Side-chain swaps in a minibinder against 5-formyltetrahydrofolate cyclo-ligase

The target is 5-formyltetrahydrofolate cyclo-ligase from the Bacteroidota/Chlorobiota group.

Target sequence: MNLRTKTFKRSLRFYFKSKRKGVVEKEWIKCNIAIREHLSAWDVFKNAQTLHSYISIIKHKEVDTLQIINEGIAQGKQIAVPIMASNRQLRHHYISNINVLRKNYWGVLEPITENKADIFDLDLIIVPLLAIDKRGTRLGYGGGFYDGFLAKVPSSTPKIGLLLEGFNVYCLPKDPWDIALDGYISESGVHLF

Starting binder sequence: KKTLEELEEEVIKAFIQVFILSNIIMAQGDNASKEDIEELKELKPKLRKLFDEFEKKFEEEKK

Predicted structure:
Amino acid sequence: MNLRTKTFKRSLRFYFKSKRKGVVEKEWIKCNIAIREHLSAWDVFKNAQTLHSYISIIKHKEVDTLQIINEGIAQGKQIAVPIMASNRQLRHHYISNINVLRKNYWGVLEPITENKADIFDLDLIIVPLLAIDKRGTRLGYGGGFYDGFLAKVPSSTPKIGLLLEGFNVYCLPKDPWDIALDGYISESGVHLF
Amino acid sequence: KKTLEELEEEVIKAFIQVFILSNIIMAQGDNASKEDIEELKELKPKLRKLFDEFEKKFEEEKK
């Protein structure tokens, strides 16, 4: 275990969480609309038949993914969402509408259906993060759930984040096992590395 | 003497200062101010010393 990298990542998680809490609600809403518009116009999203997306926790000012999920369903895409499992692992289930989502004991939305998704058949993965750097290194929430998931997915599968401007930086601490993202979408557009 | 928690808070504060300044300098490239570069040169050794003190105390209390 690298104490320096762990300490620095924890410091940055605190910093970026504080910064995100300070985003004014009106600006957050405006940025969500812009991000959704850029995503919808992006050919990779338009052509994706299977989409994996996290379900955002709105009170944490995460970019709102629920509208993105609804749009994907309306377009006939297969939508996979994560379920938290033991040992910091994720399970993945397809959903056909958002009405199958219920809050778990931690207040996180999860599907009540048991349609296991094939993670080798995903065309696009939307990855939760606090920050991203110019190498595609993401700063996650520290739970380790996505690190295991992304390591198992084919490297060719596009992996992107959704961020407000100001959370893209030049350099973040990186561990050797961290999986870089292919890009991110912000209110200013699609940014690929 | 400082507690492990107090040392960690000092490390966090110093690291965030170094992180912000380093990213400003890198974003500006050749246009980076001389004052910012000199400030970073002063901050890095202070962070190293502070982290070494924290790491030593962390290992002592881990036992």

All structures and effects here come from a prediction model, not from measurement, and real binding may differ.

1. The first mutant swaps F to V at position 15 and F to G at position 19, both in the binder's first helix. In the parent, the starting design, F15 lies against target F8, S11 and L12, and F19 against target L12, F16, V169 and L172. Predicted binding is greatly reduced, and the parent stays. The model cannot place the mutant reliably. Losing both rings probably leaves a greasy patch uncovered, though the cost cannot be divided between them.

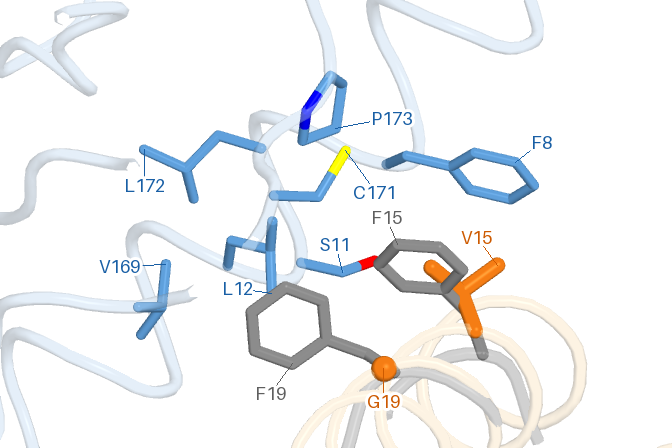
F to V at 15 and F to G at 19, laid onto the parent's pose near target F8, L12, V169 and L172, with old side chains gray, new ones orange and target residues blue. These views use one predicted model apiece and draw its polar contacts as dashes; some don't hold up in repeat predictions, and the text doesn't count them.

2. Next come F to L at position 15 and A to N at position 27. Binder F15 covers target F8, S11 and L12, while A27, farther along the helix, touches target Y170. The pair is expected to hurt and is dropped. The mutant's placement is uncertain. Leucine may fill the ring's space poorly, or polar asparagine may sit badly against the tyrosine.

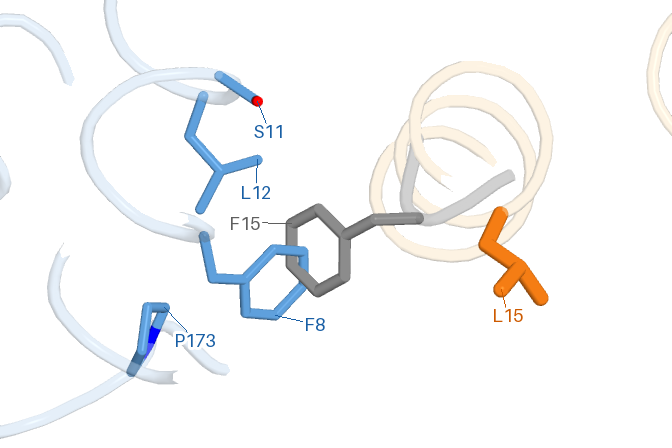
F to L at 15, with target F8, S11, L12 and P173.

3. This mutant changes I to M at position 12, where the isoleucine rests on target S11. The swap is computed to be highly favorable, and the mutant becomes the parent. Methionine keeps S11 and reaches target R10, while binder I16 picks up target S11 and binder M26 picks up target C171. A longer, flexible side chain can probably lie along the arginine's aliphatic stem, and the gains elsewhere suggest the whole helix seats better.

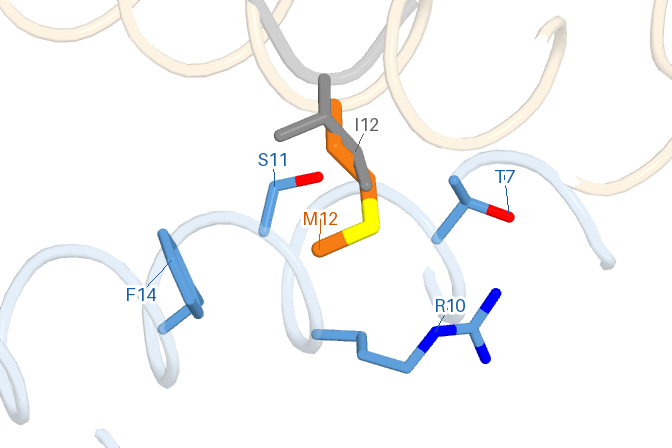
I to M at 12, with target T7, R10, S11 and F14.

4. Two neighbors change together, F to S at position 15 and I to S at position 16. In the current parent, F15 sits against target R4, T7 and F8, and I16 against target S11 and Y15. Predicted binding falls sharply, so neither swap is kept. No dependable pose emerges. Small polar serines probably strip too much hydrophobic surface from the middle of the helix.

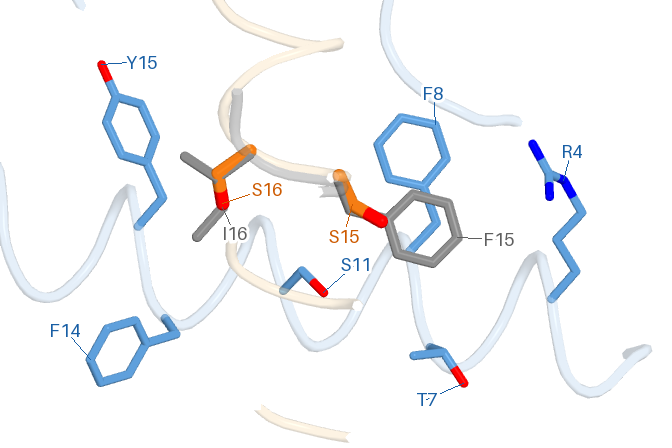
F to S at 15 and I to S at 16, laid onto the parent's pose near target R4, T7, F8, S11 and Y15.

5. Here the swap is V to A at position 11, a residue that only grazes target T7. It is expected to hurt badly, and the parent stands. The model no longer settles on a binding mode. So light a contact does not explain the loss; the valine may instead support nearby side chains or the packing between the binder's helices.

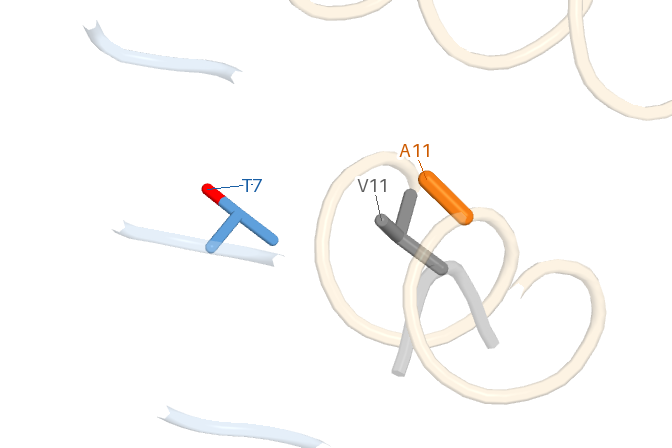
V to A at 11, beside target T7.

6. The mutant combines I to L at position 20 with F to Y at position 58. Binder I20 leans on target Y15, and F58, in the second helix, on target L3. Predicted binding is improved, and both swaps pass into the new parent. Each new residue keeps the same partner, so the contacts do not account for the gain. Leucine's greater liking for helices could contribute, as could a solvent-facing tyrosine hydroxyl, but neither swap is tested alone.

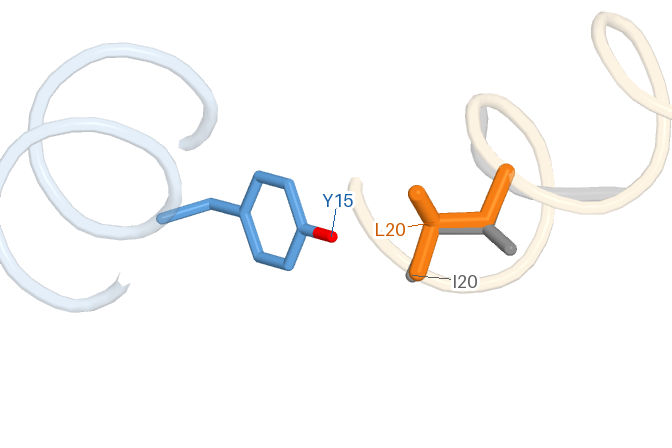
I to L at 20, beside target Y15.

7. A hydroxyl is added by swapping F to Y at position 15, where the parent's ring touches target R4, T7 and F8. The change is computed to be unfavorable and is discarded. Of those partners, the tyrosine retains only F8. With the ring seated this way, the hydroxyl may be hard to accommodate without shifting it.

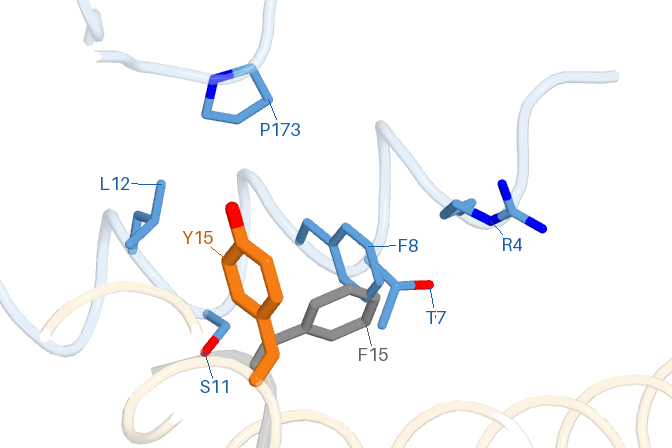
F to Y at 15, with target R4, T7, F8, S11, L12 and P173.

8. F to Y at position 15 now comes with E to A at position 53. Binder F15 again starts against target R4, T7 and F8, while E53, in the second helix, has no lasting contact with the target. Predicted binding is reduced, leaving the parent in place. The tyrosine holds T7 and F8 but loses R4, and the alanine stays off the interface. Since tyrosine alone is also unfavorable in this parent, it is the likelier cause.

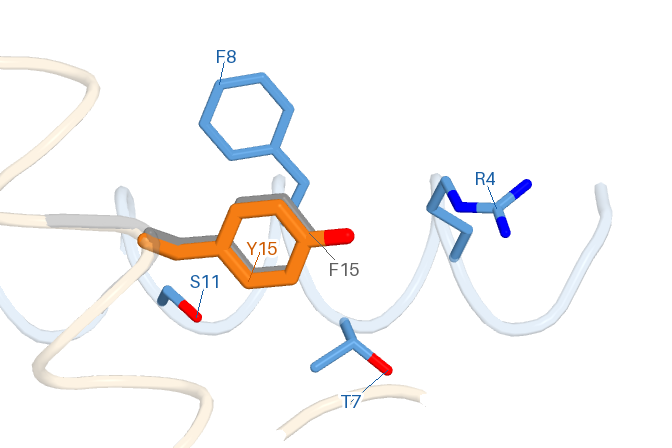
F to Y at 15, with target R4, T7, F8 and S11.

9. At the binder's N-terminus, the swap is K to H at position 1, a loop residue with no stable target partner. Predicted binding is essentially unchanged, and the parent keeps its lysine. Histidine finds no partner either, as one would expect for a free end away from the interface.

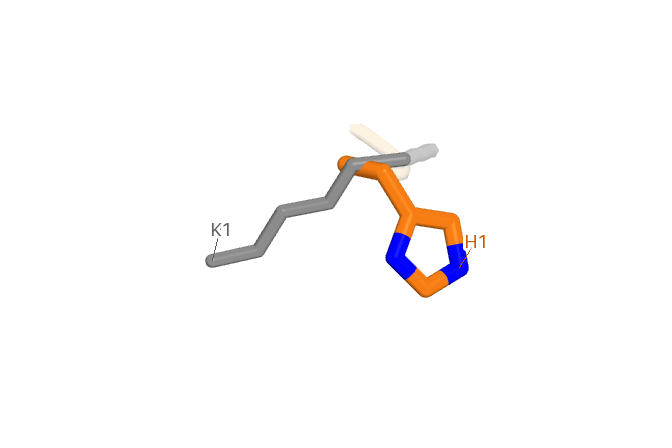
K to H at 1, with no target residue near enough to draw.

10. This mutant swaps Q to P at position 17, within the first helix, where the glutamine makes no persistent target contact. The swap is expected to help, and the mutant takes over as parent. Proline does not engage the target either, but its neighbors rearrange. Binder M12 gains a backbone hydrogen bond to target S11, and binder F15 and I16 both gain target L12. Meanwhile F15 leaves target R4 and T7, and binder F19 leaves target F8. Proline usually disrupts a helix, and here a small bend may fit the contact face better to the target.

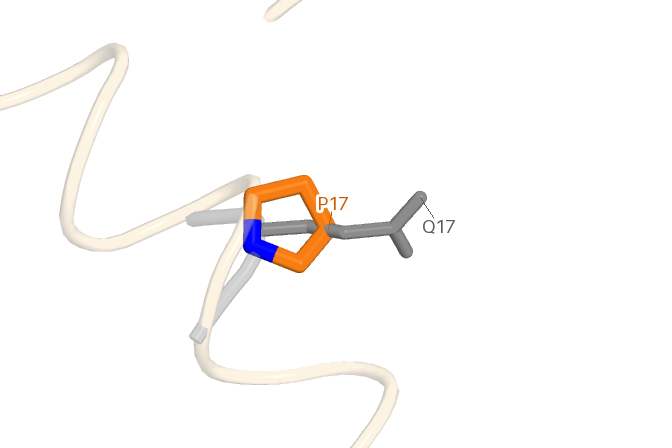
Q to P at 17, with no target residue near enough to draw.

11. In the second helix, the swap is F to E at position 54, whose ring lies on target L3 and T7. The computed effect is strongly unfavorable, so phenylalanine stays. Glutamate still touches L3 but loses T7. A carboxylate is probably poor cover for the leucine, and the missing ring may also loosen the binder's own packing.

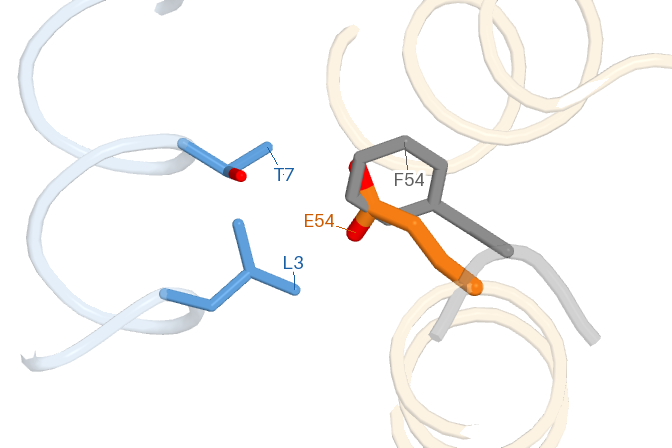
F to E at 54, with target L3 and T7.

12. F to Y at position 15 returns in the proline-containing parent, where the ring rests on target F8 and L12. The swap is expected to make little difference, and the parent is retained. Tyrosine keeps both partners. The ring's altered seating probably leaves room for the hydroxyl, which would explain why a swap that is unfavorable in the earlier parent is tolerated here.

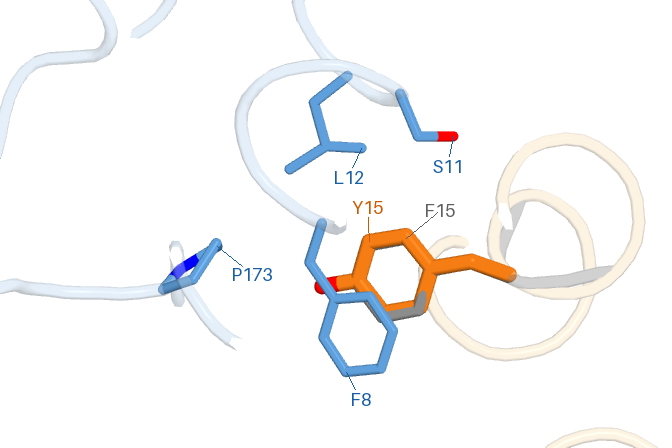
F to Y at 15, with target F8, S11, L12 and P173.

13. The next swap is I to V at position 16, where isoleucine meets target S11, L12 and Y15. Predicted binding stays about the same, and the swap is not carried forward. The shorter valine reaches only Y15. This suggests that the S11 and L12 contacts add little at this position, provided a hydrophobic side chain still meets the tyrosine.

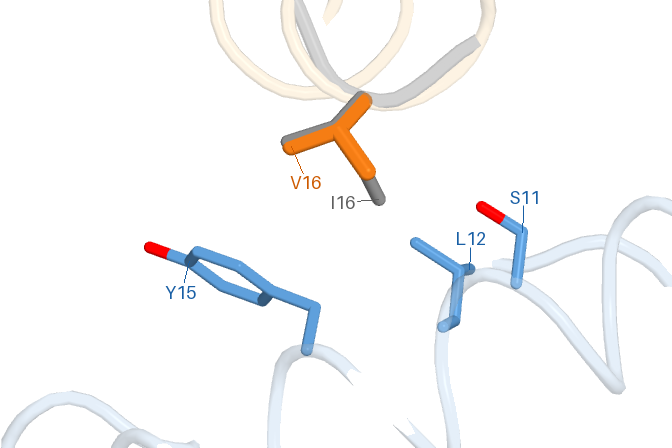
I to V at 16, with target S11, L12 and Y15.

14. The mutant pairs E to D at position 8 with F to V at position 19. Binder E8 forms a salt bridge with target R10, and F19 nestles among target L12, F16, V169 and L172. Together the swaps are expected to hurt severely, and both are dropped. The model finds no convincing placement. Aspartate may be too short for the arginine and valine too small for the hydrophobic patch, and either could be responsible.

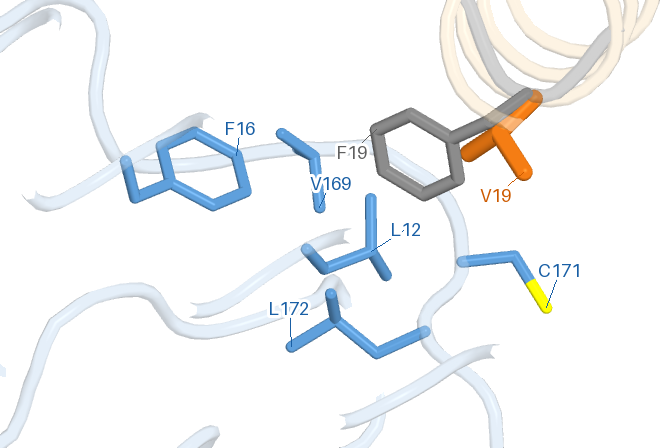
F to V at 19, laid onto the parent's pose near target L12, F16, V169, C171 and L172.

15. Here the swap is V to I at position 11, where valine lightly brushes target T7 and F8. Predicted binding is much reduced, and the valine stays. Isoleucine sits more firmly on T7 but loses F8, and binder E55 trades its contact with target L3 for a salt bridge to target R4. The added bulk may nudge the second helix out of place. With alanine also strongly unfavorable, this position seems to need a close match in size.

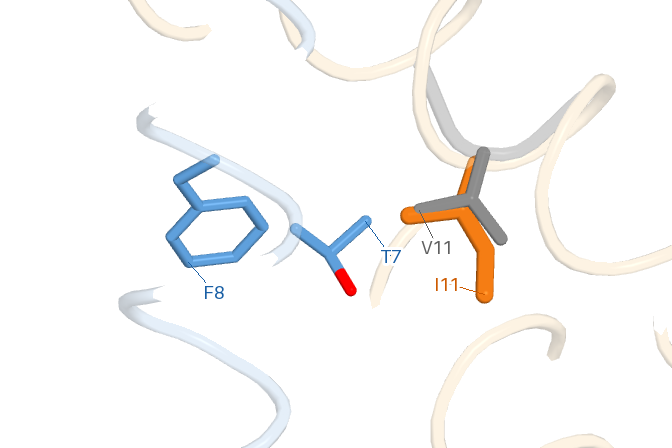
V to I at 11, with target T7 and F8.

The best design is the mutant from paragraph 10, carrying I to M at 12, Q to P at 17, I to L at 20 and F to Y at 58. Its predicted binding is greatly improved over the start, and its interface is modelled with confidence.

Final binder sequence: KKTLEELEEEVMKAFIPVFLLSNIIMAQGDNASKEDIEELKELKPKLRKLFDEFEKKYEEEKK

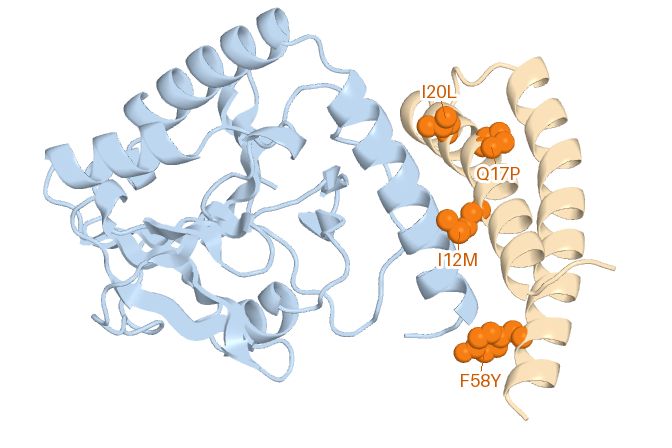
The final complex, with the target pale blue, the binder pale orange and side chains that differ from the start as orange spheres.

The predictions favor a mostly hydrophobic face covering the target's helical stretch from L3 to F16 and its loop from V169 to L172. At the center, they favor aromatic rings at binder 15, against target F8 and L12, and at binder 19, against target L12, F16, V169 and L172. Methionine suits binder 12, reaching target R10, S11 and F14, and aliphatic residues at binder 16 and 20 cover target Y15. Proline at binder 17 appears to help indirectly.

At the edges, the final model has binder E8 paired with target R10, binder N23 hydrogen-bonded to the backbone of target Y170 and C171, and binder M26 resting on those same residues. From the second helix, L47 meets target F8, while F51, F54, E55 and Y58 surround target L3. Apart from F54, these residues are not tested by single swaps.

The predictions argue against a negative charge at binder 54 and against shrinking or enlarging binder V11, despite its slight contact. Every mutant lacking a ring at 15 or 19 also fares worse, though each carries a second swap. Tyrosine at 15 is at best neutral, so phenylalanine is the safer choice.